# A nanobody against a DUF1488 family protein

A methionine, the very first residue of the chain, marks this site on a DUF1488 family protein from Bradyrhizobium sp. The site also takes in the loop that follows it, part of a helix, and a strand with its adjoining loop. Nothing here has been tested at the bench: all structures and effects on binding are computed.

Target sequence: MLTAGQFQDYDFNRMVVRFTMKNDEASVACAISTDAMDALEGSSRTPPDQREQQFLRLLDRIETRAAQKFSAVELEGNPPGVILRAIDFRTPL

Starting nanobody sequence: QVQLVESGGGLVQAGGSLRLSCAASGSTSSIRRSGWYRQAPGKQRELVAAILRGGYTNYADSVKGRFTLSRDNAKNTVYLQMNSLKPEDTAVYYCNVYSSSDYWGQGTQVTVSS

This is the structural model for those sequences.
Amino acid sequence: MLTAGQFQDYDFNRMVVRFTMKNDEASVACAISTDAMDALEGSSRTPPDQREQQFLRLLDRIETRAAQKFSAVELEGNPPGVILRAIDFRTPL
Amino acid sequence: QVQLVESGGGLVQAGGSLRLSCAASGSTSSIRRSGWYRQAPGKQRELVAAILRGGYTNYADSVKGRFTLSRDNAKNTVYLQMNSLKPEDTAVYYCNVYSSSDYWGQGTQVTVSS
């Protein structure tokens, strides 16, 4: 089970916050788009220097959704990891 | 910074049920994962079930459909309902929580006789 989400950095060029999660002893590379984080808080254009605190405020929702995608083997990137976008947090109909 | 008190283990016949409880105290608002591990003699400790603070719950394949993890946030307590117990479920069961580090209960013995 993925847990222990740790902020890594804000990638301004890709507009994502990078973070890591642990699967037992293995580290899994993850990212969440800034659009997803802003949508979760009902905000827009959160300043770059606030992105870490925004991530920490949203940590429970980020960890939960990343764990779901990891369990469903919804991996992308090289090396394969979990990428979270706004669509990942839309309420199912 | 977190203290754990386990209860509910014991001896039971195959097909029976037990309910384990783990009450947490101290800095409980910082807990990010709660769950249960088990260790049988001569084996490595293995995850049985865990719940993330955000509500996502996962189970070991060997217990899916038989064990149910639940959480009472008002009491800072997690429960493991163990049904349809098998002799291979015999182990010491440890409550575990994670915050900035792992915290472990004292362990409670579960023995399933055939």

Residues are numbered sequentially along each chain, without an antibody numbering scheme. All mutations are in the binder, and each mutant is made from and compared with the working design, the best so far. At first this is the starting nanobody, which has no reliable placement on the target.

## The binder's CDR loops

Problem. Would p.Arg53Lys/p.Tyr56Thr, both in CDR2, make the nanobody worse at binding or better?

Solution. Worse, by prediction. Lysine keeps the positive charge and threonine replaces a ring with a small polar group, but neither design has a dependable pose to explain the difference.

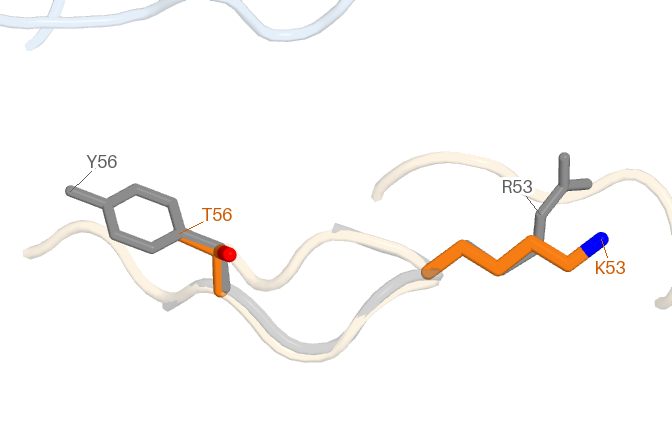
The p.Tyr56Thr/p.Arg53Lys mutations, old binder laid onto the new pose, with old side chains gray, new ones orange and no target residues (blue in other close-ups) near enough to draw. The close-ups each come from a single predicted structure, whose polar contacts are dashed; some don't hold up in repeat predictions, and the text doesn't count them.

Problem. What does p.Ala50Leu/p.Arg53Lys/p.Tyr56His do to binding?

Solution. It impairs predicted binding. CDR2 gains bulk at 50 and a smaller ring at 56, yet its placement stays uncertain and no single mutation can be blamed.

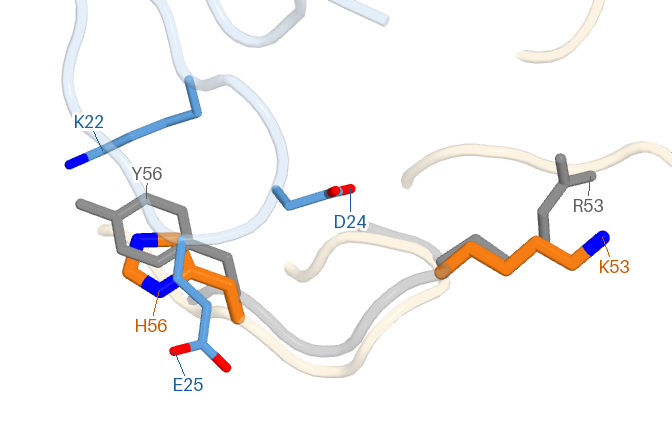
The p.Tyr56His/p.Arg53Lys mutations, old binder laid onto the new pose, near target Lys22, Asp24 and Glu25.

Problem. How does p.Gly55Tyr/p.Asn58Met/p.Tyr98Lys stack up against the working design?

Solution. Behind it in predicted binding. CDR2 becomes more hydrophobic and CDR3 trades a ring for a positive charge, with no trustworthy contacts to interpret.

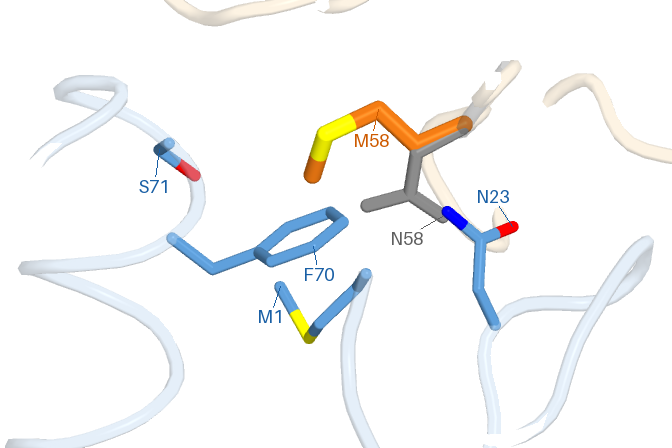
The p.Asn58Met mutation, old binder laid onto the new pose, near target Met1, Asn23, Phe70 and Ser71.

Problem. Would p.Tyr98Asp alone make binding worse or better?

Solution. Worse, as modelled. A short acid apparently serves this CDR3 position less well than tyrosine, though the unresolved pose hides the reason.

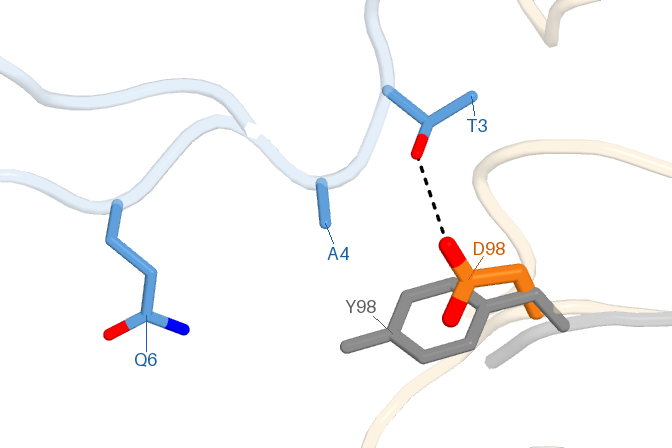
The p.Tyr98Asp mutation with target Thr3, Ala4 and Gln6.

Problem. What effect does p.Ser29Phe/p.Gly54Ala/p.Thr57Ile have on binding?

Solution. It is predicted to weaken it. Extra hydrophobic surface in CDR1 and CDR2 still yields no definite placement, so the starting nanobody remains the working design.

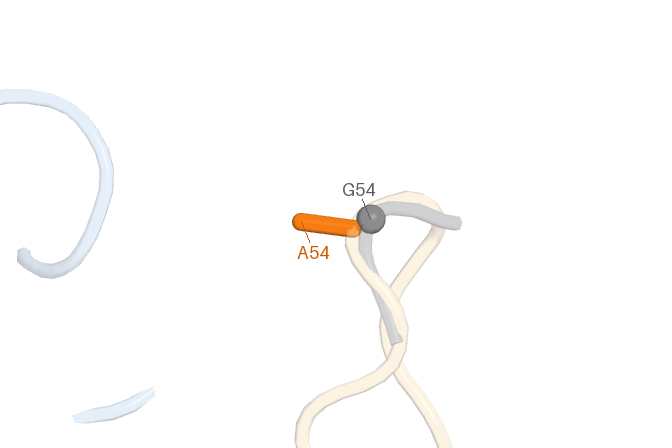
The p.Gly54Ala mutation, old binder laid onto the new pose, with no target residue near enough to draw.

Problem. How does p.Asn58Asp/p.Tyr98Trp compare with the working design?

Solution. It is ahead in predicted binding and becomes the working design. A credible pose appears, with binder Asp58 against target Met1 and binder Trp98 against target Ala4. The broad indole may cover the target's N-terminal loop better than tyrosine, although the two mutations' shares cannot be separated.

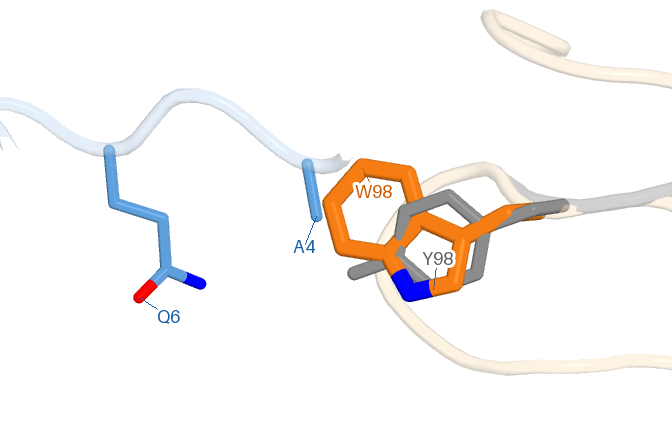
The p.Tyr98Trp mutation with target Ala4 and Gln6.

## Along the target's helix

Problem. Would p.Arg32Val/p.Gly54Tyr/p.Tyr56Phe make binding worse or better?

Solution. Far worse, by prediction, and the pose becomes unreliable. Arg32, in CDR1, forms a salt bridge with target Glu63, rests on Leu59 and hydrogen-bonds to the Gly5 backbone. Binder Tyr56 lies against target Met1, Thr64, Ala67 and Gln68 and hydrogen-bonds to Ser71. Valine and phenylalanine cannot supply these polar bonds, while Tyr54 adds bulk where glycine only grazes the helix. Any of the three could contribute.

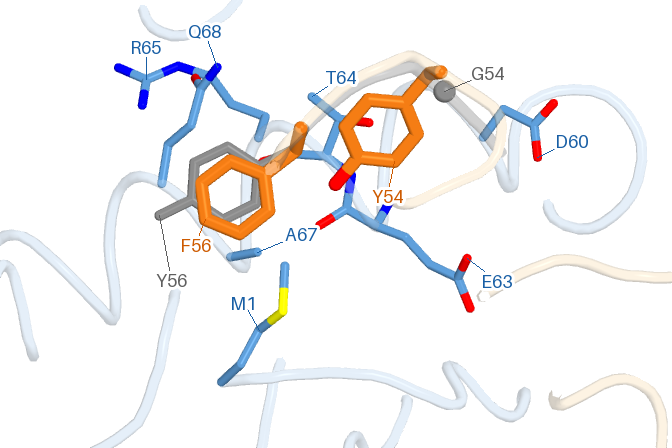
The p.Tyr56Phe/p.Gly54Tyr mutations, laid onto the earlier design's pose, with target residues including Met1, Asp60, Thr64 and Gln68.

Problem. What does p.Gly54Leu do to binding?

Solution. It enhances predicted binding and is carried forward. Where glycine only skims target Asp60 and Thr64, leucine settles against Asp60 and Arg61. The added contact seems to outweigh the accompanying loss of the hydrogen bond from binder Tyr56 to target Ser71.

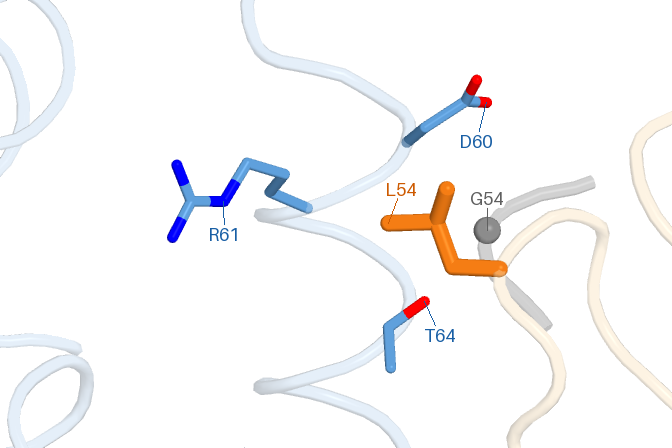
The p.Gly54Leu mutation with target Asp60, Arg61 and Thr64.

Problem. How does p.Leu52Phe/p.Leu54Ala/p.Thr57Ile stack up against the working design?

Solution. Far behind it in predicted binding, with no dependable pose. The mutant enlarges binder Leu52, which touches target Met1, trims Leu54 where it meets target Asp60 and Arg61, and replaces Thr57, which has no lasting target contact. These contacts do not identify the cause.

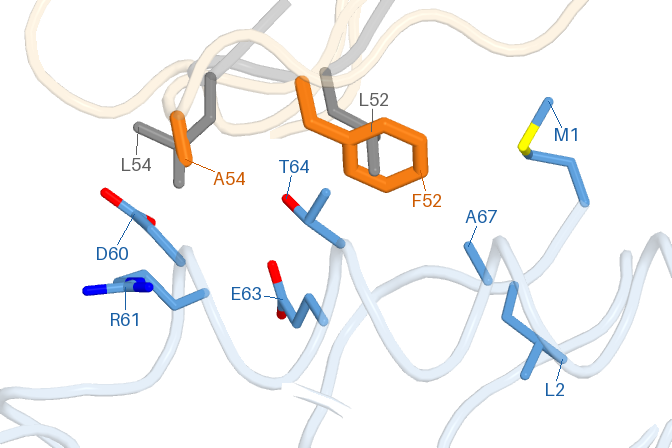
The p.Leu52Phe/p.Leu54Ala mutations with target residues including Met1, Asp60, Arg61 and Glu63.

## The N-terminal loop and the helix beside it

Problem. Would p.Arg32Ile/p.Ala50Val/p.Trp98Tyr make binding worse or better?

Solution. Much worse, as modelled, and the placement is lost. Isoleucine cannot form Arg32's salt bridge to target Glu63, valine adds bulk against target Met1, and tyrosine offers a smaller ring to target Ala4. Each is a plausible cost, but none is isolated.

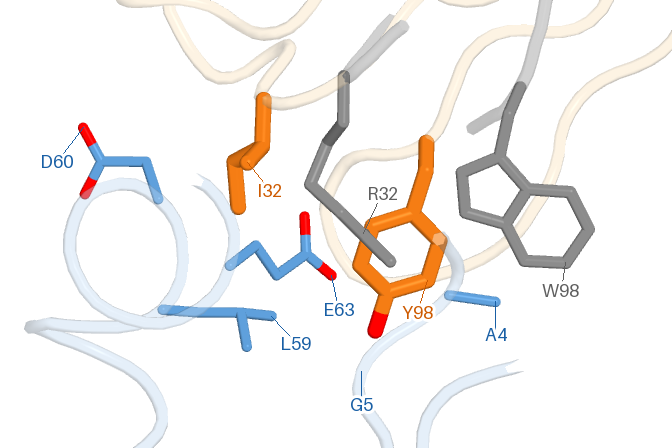
The p.Arg32Ile/p.Trp98Tyr mutations with target Ala4, Gly5, Leu59, Asp60 and Glu63.

Problem. What effect does p.Ala50Pro have on binding?

Solution. It impairs predicted binding. Proline touches target Met1 just as alanine does, so the contacts offer no explanation. Its constrained backbone and missing amide hydrogen may suit the base of CDR2 poorly.

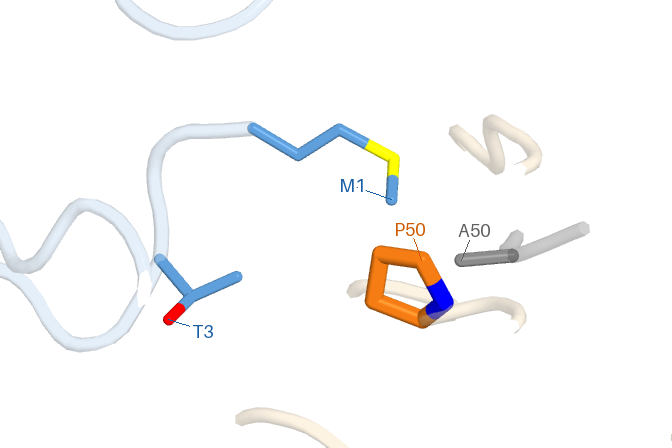
The p.Ala50Pro mutation with target Met1 and Thr3.

Problem. How does p.Arg32His compare with the working design?

Solution. It falls behind in predicted binding. Histidine keeps the contact with target Leu59 and hydrogen-bonds to Asp60 and Glu63, but the salt bridge to Glu63 is gone. A shorter, mostly neutral side chain is probably a weaker partner for this acidic patch.

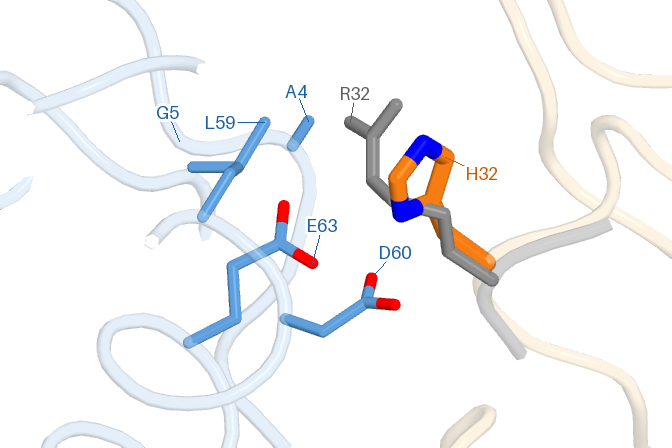
The p.Arg32His mutation with target Ala4, Gly5, Leu59, Asp60 and Glu63.

Problem. Would p.Arg33Gly/p.Leu52Phe/p.Leu54Ala make binding worse or better?

Solution. Far better, by prediction, and this becomes the working design. Where Leu52 touches target Met1, Phe52 spans Thr3, Glu63, Thr64 and Ala67, linking loop and helix. Gly33 gives up arginine's contact and hydrogen bond with target Thr3, while binder Trp98 now reaches Thr3 and hydrogen-bonds to target Glu63. Framework Leu47 gains a backbone hydrogen bond to target Asp24.

In exchange, Ala54 only brushes target Thr64, binder Arg53 lies less closely against target Asp60, and binder Tyr56 leaves target Met1. The same mutations at 52 and 54 fare badly with Arg33 retained and Ile57 added. Removing Arg33 may therefore make room for the rings, though Ile57 could also explain that contrast.

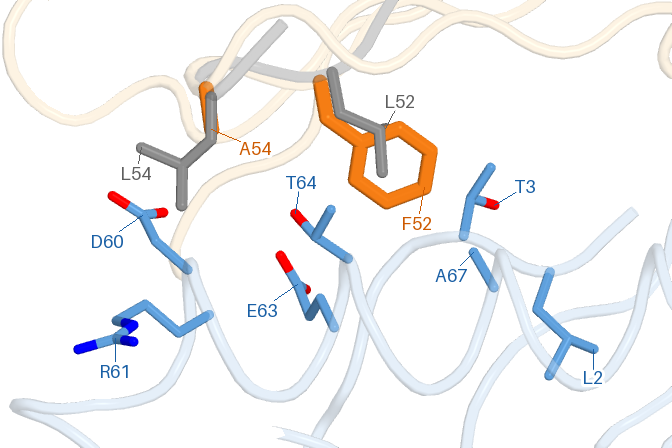
The p.Leu52Phe/p.Leu54Ala mutations with target residues including Thr3, Glu63, Thr64 and Ala67.

Problem. What does p.Arg32Asp/p.Phe52Gly/p.Tyr59Ser do to binding?

Solution. It severely impairs predicted binding and leaves the pose uncertain. Aspartate puts a negative charge where arginine pairs with target Glu63, and glycine removes the ring spanning loop and helix. Both seem likelier causes than losing binder Tyr59's faint touch on target Met1.

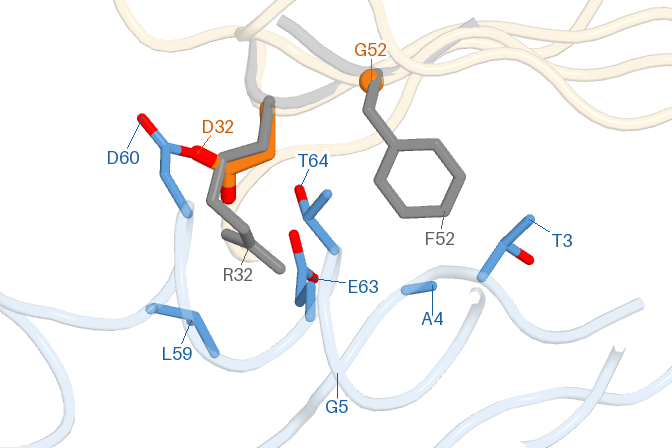
The p.Arg32Asp/p.Phe52Gly mutations, laid onto the earlier design's pose, with target residues including Thr3, Leu59, Glu63 and Thr64.

Problem. How does p.Tyr59Phe stack up against the working design?

Solution. Roughly level in predicted binding, so tyrosine stays. Either ring only grazes target Met1, which suggests that the hydroxyl contributes little.

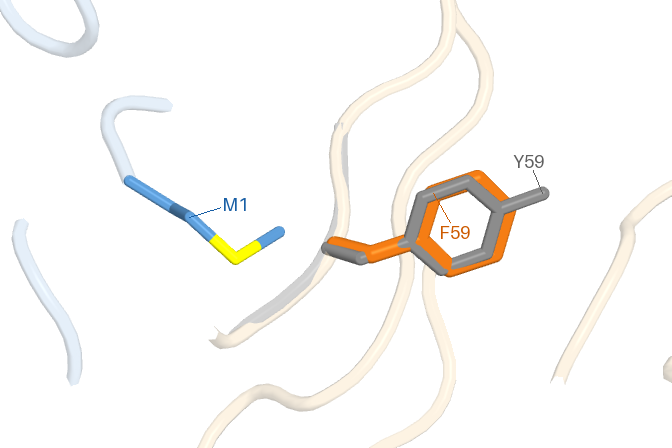
The p.Tyr59Phe mutation with target Met1.

## Around the target's Asp60 and Glu63

Problem. Would p.Arg32Tyr make binding worse or better?

Solution. Worse, as modelled. Tyrosine still rests on target Leu59 but loses the Glu63 salt bridge and the hydrogen bond to the Gly5 backbone. Binder Phe52 also parts from target Thr64. As with histidine, touching Leu59 appears not to make up for arginine's charge and reach.

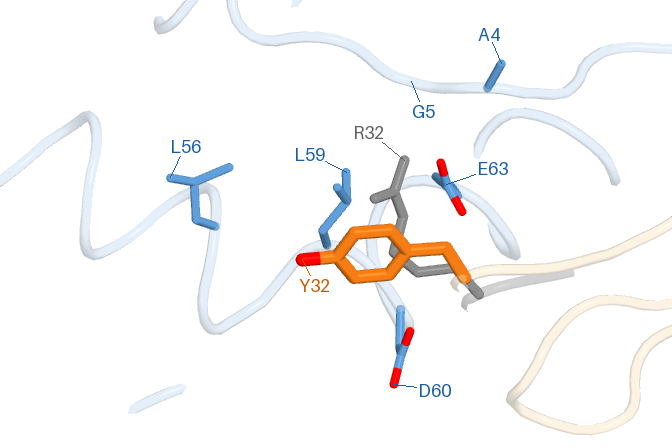
The p.Arg32Tyr mutation with target residues including Gly5, Leu59, Asp60 and Glu63.

Problem. What effect does p.Gly33Arg/p.Trp98Tyr have on binding?

Solution. It greatly weakens predicted binding, and no reliable placement remains. Tyrosine replaces the indole that covers target Thr3 and Ala4 and hydrogen-bonds to Glu63. The restored Arg33 may also crowd that region, but the two effects cannot be told apart.

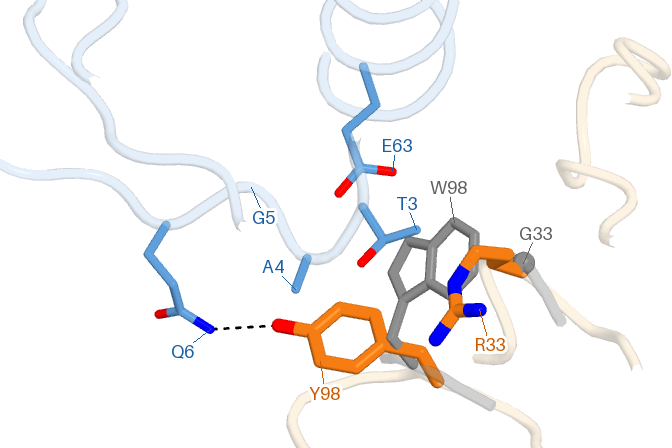
The p.Trp98Tyr/p.Gly33Arg mutations with target Thr3, Ala4, Gly5, Gln6 and Glu63.

Problem. How does p.Arg53Asp compare with the working design?

Solution. It is far behind in predicted binding and has no settled pose. Binder Arg53 forms a salt bridge with target Asp60, so this lone mutation probably turns attraction into repulsion.

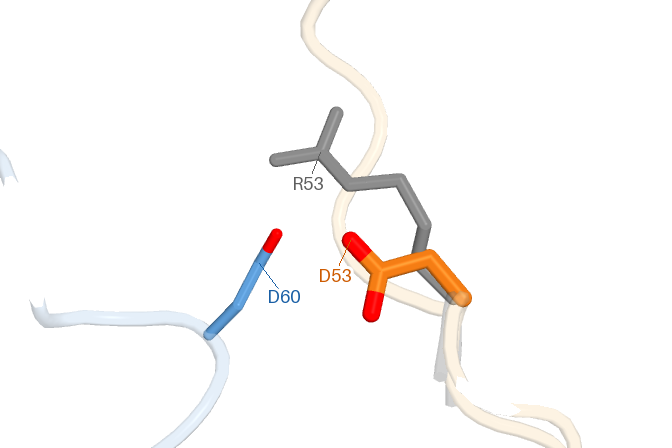
The p.Arg53Asp mutation, laid onto the earlier design's pose, with target Asp60.

Problem. Would p.Arg32Lys/p.Tyr56Met/p.Tyr59Ile make binding worse or better?

Solution. Far worse, by prediction, with the pose again in doubt. Lysine keeps the charge but may be unable to engage both target Glu63 and the Gly5 backbone. Methionine replaces the ring against target Thr64, Ala67 and Gln68, and isoleucine replaces the one grazing Met1. The loss cannot be assigned to lysine alone.

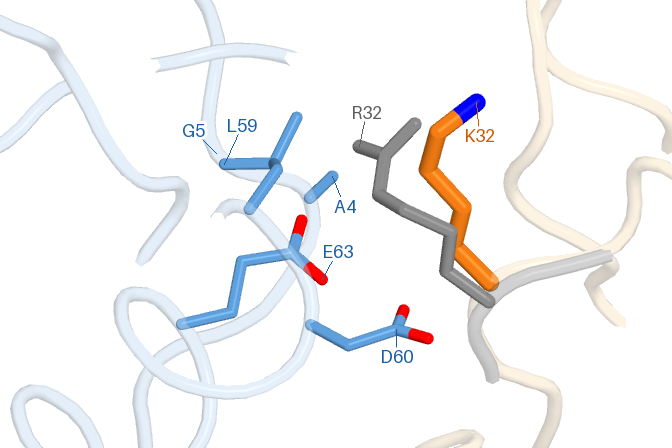
The p.Arg32Lys mutation, laid onto the earlier design's pose, with target Ala4, Gly5, Leu59, Asp60 and Glu63.

## What the target wants from a binder

The best design overall carries p.Arg33Gly/p.Leu52Phe/p.Gly54Ala/p.Asn58Asp/p.Tyr98Trp. It is predicted to bind far better than the starting nanobody, and its interface is modelled with confidence.

Final sequence: QVQLVESGGGLVQAGGSLRLSCAASGSTSSIRGSGWYRQAPGKQRELVAAIFRAGYTDYADSVKGRFTLSRDNAKNTVYLQMNSLKPEDTAVYYCNVWSSSDYWGQGTQVTVSS

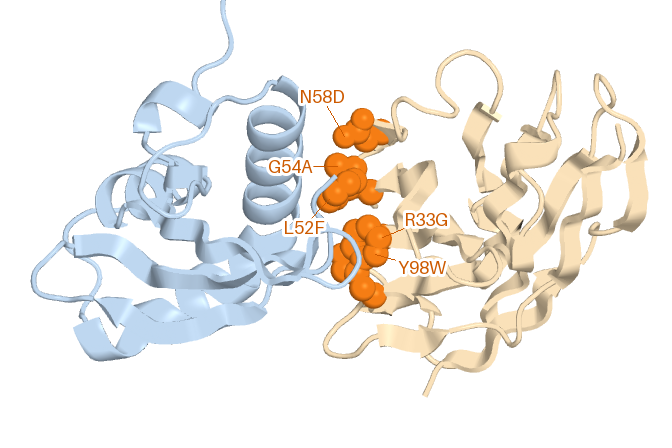
The whole final complex, target pale blue and binder pale orange, with side chains that differ from the start as orange spheres.

The predictions favor positive charge facing the helix's acidic residues. Binder Arg32 pairs with target Glu63 while reaching Leu59 and the Gly5 backbone, and binder Arg53 pairs with target Asp60.

They also favor aromatic rings across the N-terminal loop and helix. Binder Phe52 spans both, Trp98 covers target Thr3 and Ala4 and hydrogen-bonds to Glu63, and Tyr56 lies along target Thr64, Ala67 and Gln68. Small residues at binder positions 33 and 54 accompany this arrangement, although none of these choices is tested alone in it.

At the edges, binder Leu47 and Asp58 meet target Met1, and Asp58 hydrogen-bonds to target Ser71. Salt bridges join binder Arg45 to target Glu25 and binder Asp102 to target Lys22, though neither is probed by mutation. Binder position 59 accepts tyrosine or phenylalanine about equally.

The predictions argue most directly against an acid at binder position 53, histidine or tyrosine at 32, and proline at 50. Combinations that remove the rings at 52 or 56, or shrink the one at 98, are also disfavored.